# Designing a nanobody against a Nocardia MerR family regulator

The target is a MerR family transcriptional regulator from Nocardia, possibly just one domain of it. The site is largely helical, with a hydrophobic patch and charged residues nearby. All structures and binding effects described here are computed, and none is measured.

Target sequence: MDDDMLFTIGALAERTGLTVKTIRFYSDKGIVPPTAHSPTGYRLYDADAAARLELVRTLRELGIGLSTVARCWRTRPL

Starting nanobody: QVQLVESGGGLVQAGGSLRLSCAASGLTSNVVLRGWFRQAPGKEREFVAAIFTGGRITYADSVKGRFTISRDNSKNTQYLQMNSLKPEDTAVYYCAAVEMSSGPDGRVTVYWGQGTQVTVSS

Backbone model:
């Protein structure tokens, strides 16, 4: 039921502890692209995108390089 | 209950080799990555090597060309072959697994083993 919930970039920042700037950077690089845009152009993210962002944060905290983290999506296609 | 159990550590002379094993139980299909980390006395834990569930492998620069990570999925076990060992490789080696569940309350969880000591003498 709540699988259709969409998060704003601000909600993701609160959830992950990452800055809005960092999340936007990951979106612009295609690491965690937005799921959709609102009618006014805001970036929106579904639950899978939010989980991927949590994974990126965790792997980076473990010391795994960003280029390697970016490639992890090819092991779990969504 | 997730358990990770390392083995294969010990004392070895510089230039020697060791093979570490990490047997796992209780992991689910949510596993994204399994890997090895190490911690030397007085230092922070550092990344050594990882294998993603899809088979992609990555190494820390300090071990590239000397260490090889591999897995045996039928035994839920991963291995770290360590060749050309140096005194600087002396540390407690930990295996780890990362799981990610999806959905609105999705969680990323890191599981750690107890660690196995590797000591490289000059």
């Amino acid at each position: 039921m709540d699988d259709d919930m969409l998060f704003t970039i601000g909600a993701l920042a609160e959830r992950t502890g990452l800055t809005v700037k960092t999340i936007r950077f990951y979106s612009d690089k295609g690491i965690v692209p937005p799921t959709a845009h609102s009618p006014t152009g805001y970036r929106l993210y579904d639950a899978d995108a939010a989980a991927r962002l949590e994974l990126v944060r965790t792997l980076r905290e473990l010391g795994i390089g960003l280029s390697t983290v970016a490639r992890c999506w090819r092991t779990r296609p969504l | 209950q997730v358990q990770l159990v390392e083995s294969g550590g010990g004392l070895v002379q510089a230039g020697g080799s060791l093979r570490l094993s990490c047997a796992a139980s209780g992991l689910t299909s949510n596993v994204v990555l399994r890997g090895w980390f190490r911690q030397a006395p007085g230092k922070e834990r550092e990344f050594v090597a990882a294998i993603f569930t899809g088979g992609r492998i990555t190494y820390a620069d300090s071990v590239k060309g000397r260490f090889t990570i591999s897995r045996d999925n039928s035994k839920n076990t991963q291995y770290l072959q360590m060749n050309s060992l140096k005194p600087e490789d002396t540390a407690v080696y930990y295996c780890a697994a990362v799981e990610m569940s999806s959905g609105p309350d999705g969680r990323v969880t890191v599981y750690w083993g107890q660690g196995t000591q590797v000591t490289v003498s000059s």

Numbering runs sequentially along each chain, without an antibody scheme. At the start, the binder's framework residues F37, F47 and W112 cover target L62 and I64, its CDR2 loop faces T68, R71 and C72, and its CDR3 loop reaches from L55 to D3. Each trial mutates the binder in the template, the best design so far.

## Trial 1: L33W and T58S

What do L33W in CDR1 and T58S in CDR2 do? Predicted binding is weaker. L33 only grazes target L59 and I64, whereas tryptophan meets A51 and L55 in a different pose, and S58 loses threonine's hydrogen bond to target T68. The bulky ring may not fit the original arrangement. The template stays.

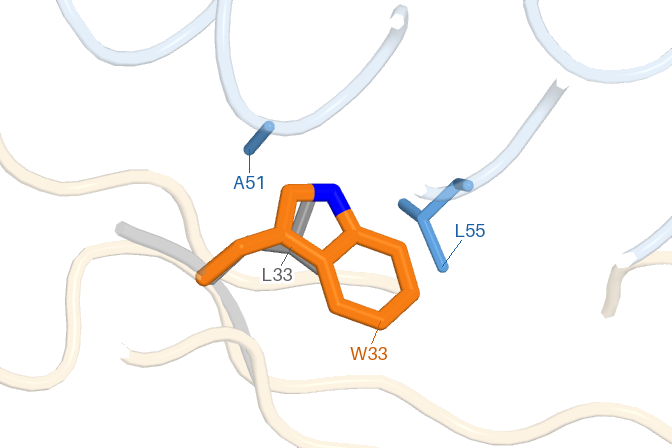
L33W near target A51 and L55, with the old binder overlaid on the new pose (old side chain gray, new orange, target residues blue). In every panel, a dashed line is a polar contact in that particular model; the text goes by what most predictions agree on, which may be fewer bonds.

## Trial 2: G54E and T58S

What if T58S accompanies G54E in CDR2? The variant scores level with the template, which stays. Glutamate brushes target C72 where glycine had no steady contact. Serine keeps the hydrogen bond to target T68, suggesting that threonine's methyl group is dispensable.

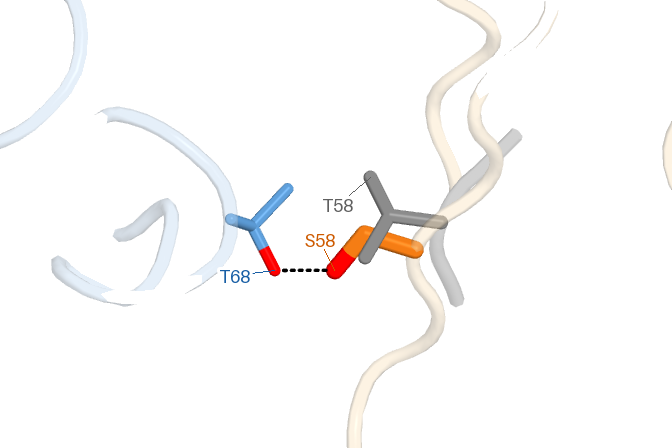
T58S beside target T68.

## Trial 3: T58S and P104V

How does T58S fare with P104V in CDR3? Predicted affinity hardly moves, and neither mutation is kept. Valine touches target D2 and D3 as proline does, but the backbone hydrogen bond to R15 goes, as does position 58's bond to T68. The contacts do not explain why these losses cost so little.

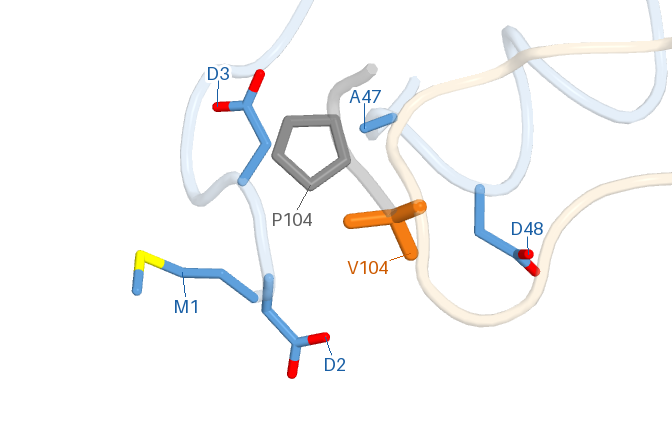
P104V near target D2, D3, A47 and D48, with the old binder overlaid on the new pose.

## Trial 4: G54T and V98L

What about G54T with V98L in CDR3? The pair scores below the template and is dropped. Threonine gains contact with target R76, and leucine presses against L59 and L62, which valine only skims. Binder F52, however, loses target L59 and T68, so the added bulk may displace existing packing.

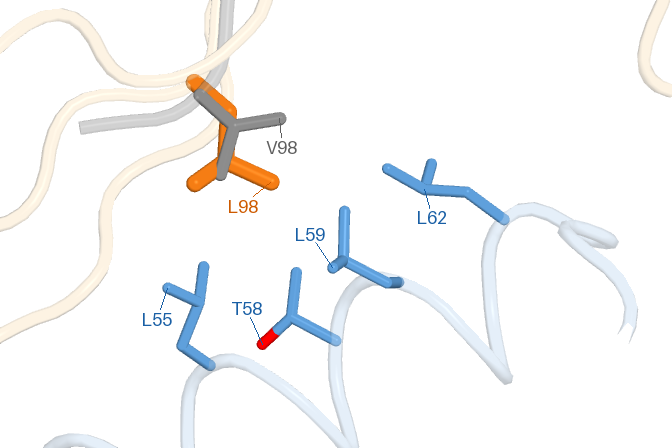
V98L among target L55, T58, L59 and L62.

## Trial 5: V31N and G106D

How do V31N in CDR1 and G106D in CDR3 affect the design? Predicted affinity is lower, so the template stays. Position 31 has no steady contact either way. G106 lightly touches target R15, while aspartate lies against A51 and close to D48, where repulsion between the two acids is plausible.

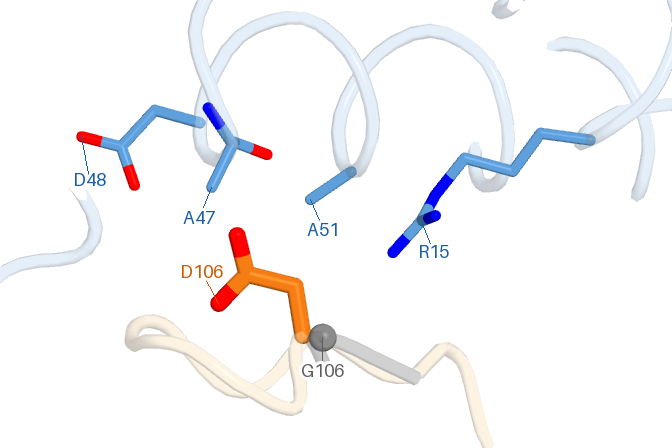
G106D near target R15, A47, D48 and A51.

## Trial 6: P104I and V110A

What follows from P104I and V110A, both in CDR3? Predicted binding is far weaker, and both are discarded. In the template, P104 meets target D2, D3 and R15, and V110 skims target T58 and L62. The variant cannot be placed reliably, so the cause is unclear.

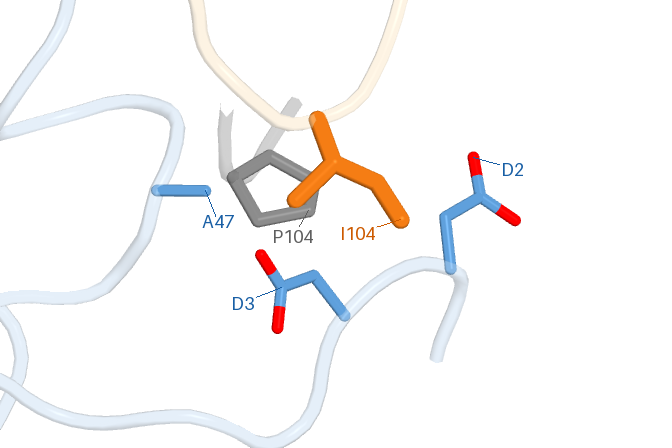
P104I with target D2, D3 and A47.

## Trial 7: F52T and T58L

What happens with F52T and T58L in CDR2? This variant scores below the template, which remains. Phenylalanine rests against target L59, T68 and C72, but threonine just brushes C72 and W73. L58 touches target T68 and C72 but has no hydroxyl to hydrogen-bond. Losing the ring's broad hydrophobic surface is a likely cost, though it is not isolated.

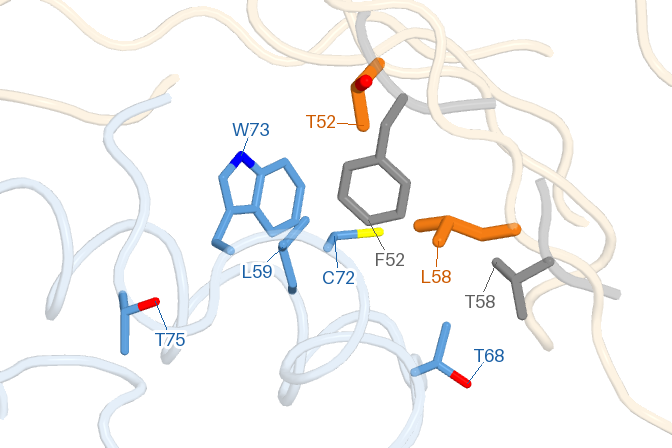
F52T and T58L near target L59, T68, C72, W73 and T75.

## Trial 8: T58Y and G106E

Where do T58Y and G106E lead? Predicted affinity is much lower, and the template stays. No dependable pose shows what replaces binder T58's bond to target T68 or G106's light touch on R15. An acid near target D48 may again be unfavorable, but tyrosine could also contribute.

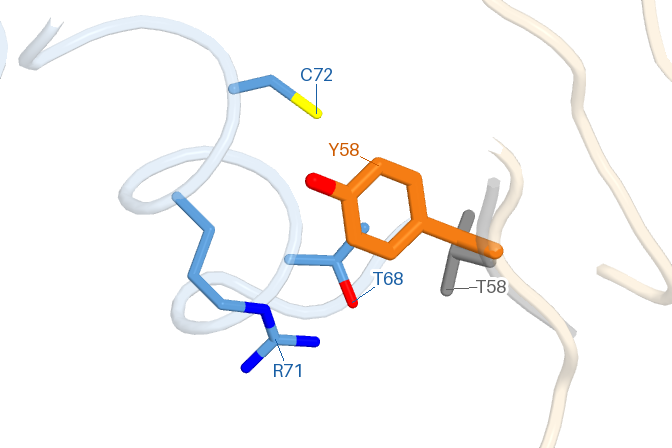
T58Y with target T68, R71 and C72.

## Trial 9: F52Y and G103R

And F52Y with G103R in CDR3? The pair scores far below the template and is set aside. Tyrosine adds a hydroxyl to the ring facing target L59, T68 and C72, and arginine adds bulk where glycine grazes D3, A47 and D48. With the pose uncertain, neither can be singled out.

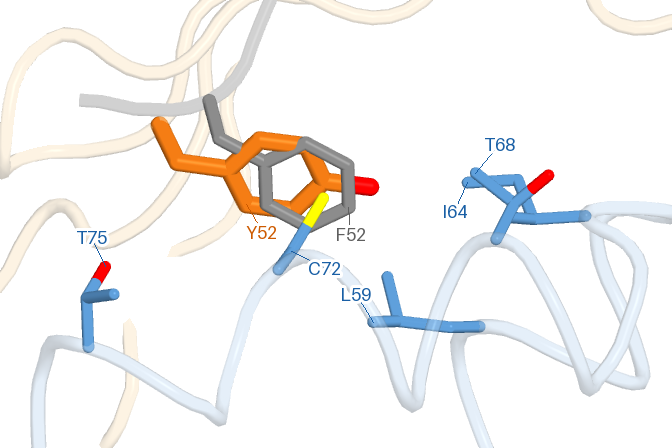
F52Y with target L59, I64, T68, C72 and T75.

## Trial 10: M100Q and P104R

What do M100Q and P104R bring to CDR3? Predicted binding is stronger, and this becomes the template. Methionine lies against target A51 and L55, whereas glutamine's amide hydrogen-bonds to the A51 backbone. Arginine gives up proline's contacts with target D2 and R15 for a salt bridge with D3. Either new polar interaction could explain the gain.

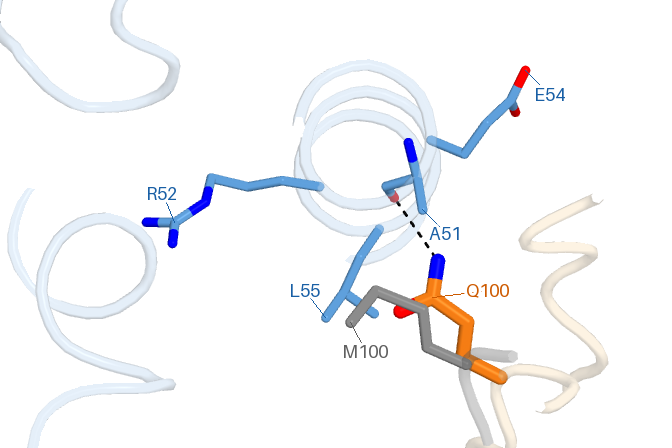
M100Q near target A51, R52, E54 and L55.

## Trial 11: T58F and R104K

How does the new template take T58F and R104K? Predicted affinity is about the same, so it stays. F58 trades the hydrogen bond to target T68 for contact with T68, R71 and C72. Lysine stays positive but loses the D3 salt bridge, while its backbone bonds to target R15. Gains and losses may cancel.

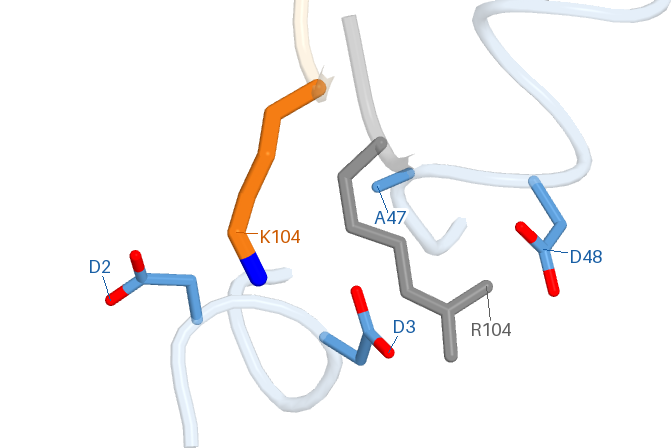
R104K near target D2, D3, A47 and D48.

## Trial 12: R104Y and V108L

What comes of R104Y and V108L in CDR3? Predicted binding is much weaker, and neither is carried forward. Tyrosine cannot form arginine's salt bridge with target D3, and leucine enlarges a residue nestled against target E54, L55 and T58. Since K104 also lacks that bridge, crowding may matter more, but there is no trustworthy pose to check.

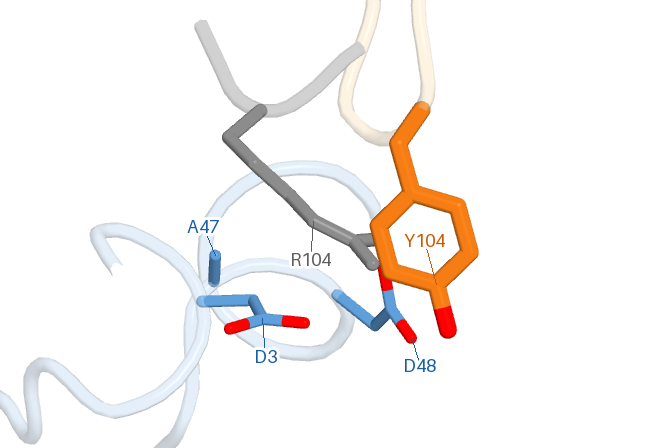
R104Y near target D3, A47 and D48, with the variant overlaid on the earlier design's pose.

## Trial 13: R56F and T58S

What is the effect of R56F with T58S in CDR2? The variant scores above the template and replaces it. R56 sits against target R71, positive beside positive. Phenylalanine removes that like-charge pairing and lies against both T68 and R71, while serine preserves the T68 hydrogen bond. T58S brings no gain in earlier pairings, so R56F is the likelier contributor.

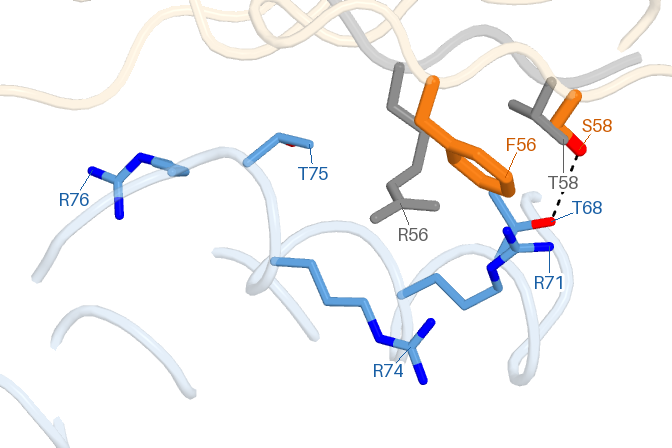
R56F and T58S near target T68, R71, R74, T75 and R76.

## Trial 14: F56L and G106R

What changes with F56L and G106R? Predicted affinity is essentially unchanged, and the template stays. Leucine gives up target T68 but keeps R71 and adds C72 and T75. Where glycine skims target A51 and E54, arginine forms a salt bridge with D48, yet the pair shows no net benefit.

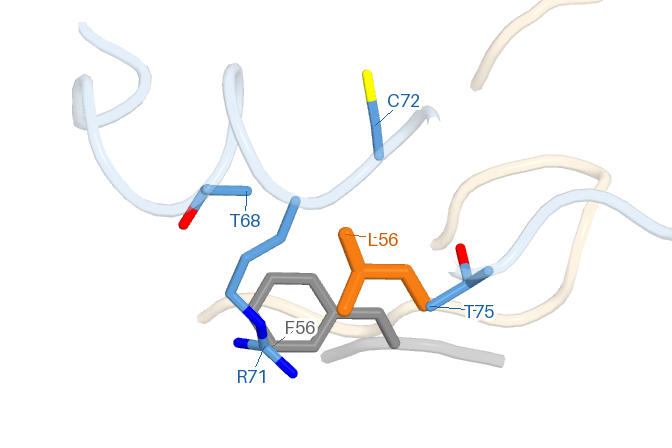
F56L near target T68, R71, C72 and T75.

## Trial 15: F56I and R104P

What if F56I joins a return to proline, R104P? The design scores on a par with the template, which is retained. Isoleucine exchanges target T68 for C72 and keeps R71. Proline loses the bonds to target D3 and only brushes R15 and A47. That salt bridge therefore looks optional, as does an aromatic ring at 56.

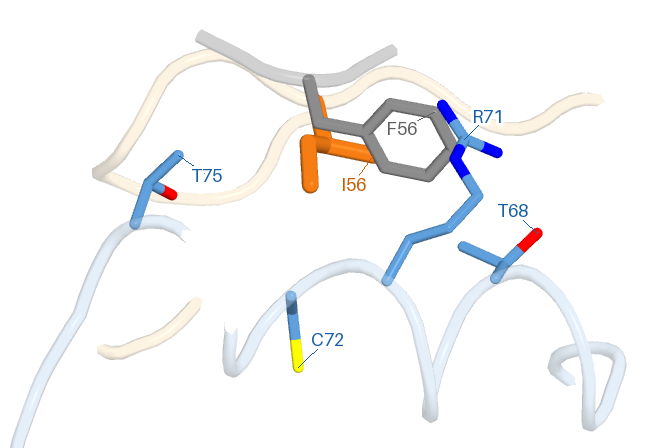
F56I near target T68, R71, C72 and T75.

## Trial 16: L33Y and F56T

What results from L33Y and F56T? Predicted affinity is far lower, and the template stays. Tyrosine keeps leucine's contact with target L59 and adds I64. Threonine makes only faint contact with target R71 and T75, replacing phenylalanine's packing against T68 and R71. Lost hydrophobic surface at 56, extra bulk at 33, or both may be responsible.

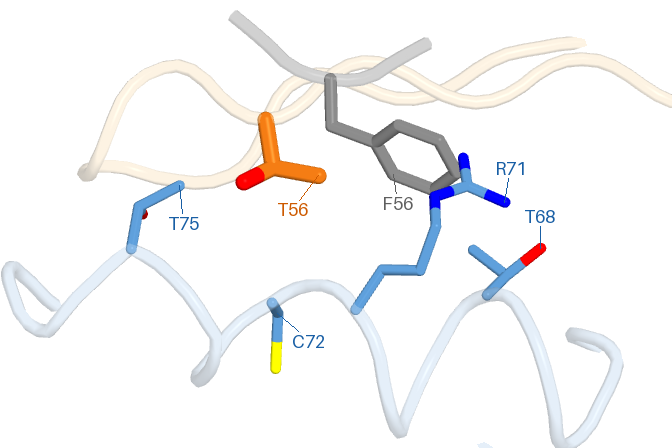
F56T near target T68, R71, C72 and T75.

## The resulting design

The best design comes from trial 13 and carries R56F, T58S, M100Q and P104R. It scores far above the start, with moderate confidence in the modelled interface.

Final nanobody: QVQLVESGGGLVQAGGSLRLSCAASGLTSNVVLRGWFRQAPGKEREFVAAIFTGGFISYADSVKGRFTISRDNSKNTQYLQMNSLKPEDTAVYYCAAVEQSSGRDGRVTVYWGQGTQVTVSS

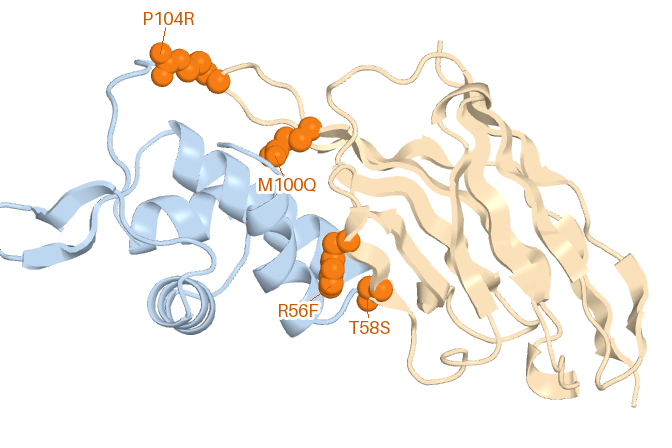
The final complex, with the target pale blue, the binder pale orange and the mutated side chains as orange spheres.

## What this target wants from a binder

The predictions favor hydrophobic cover over target L55, L59, L62 and I64, supplied by binder V32, L33, F37, F47, V108 and W112. Facing target T68, R71 and C72, they favor phenylalanine at binder 52 and a sizeable hydrophobic residue at 56, whether phenylalanine, leucine or isoleucine. Serine or threonine at binder 58 can hydrogen-bond to target T68, though phenylalanine is tolerated in one pairing.

In CDR3, they favor Q100, which hydrogen-bonds to the target's A51 backbone and R76 in the final model, together with R104 opposite D3. Lysine and proline also appear workable at 104.

They disfavor variants with acids at binder 106, aromatics at 33, larger residues at 98, 103 or 108, threonine at 56, or a replacement for F52, as well as P104I with V110A. Every trial changes two residues, so these cautions apply most firmly to the pairs tried.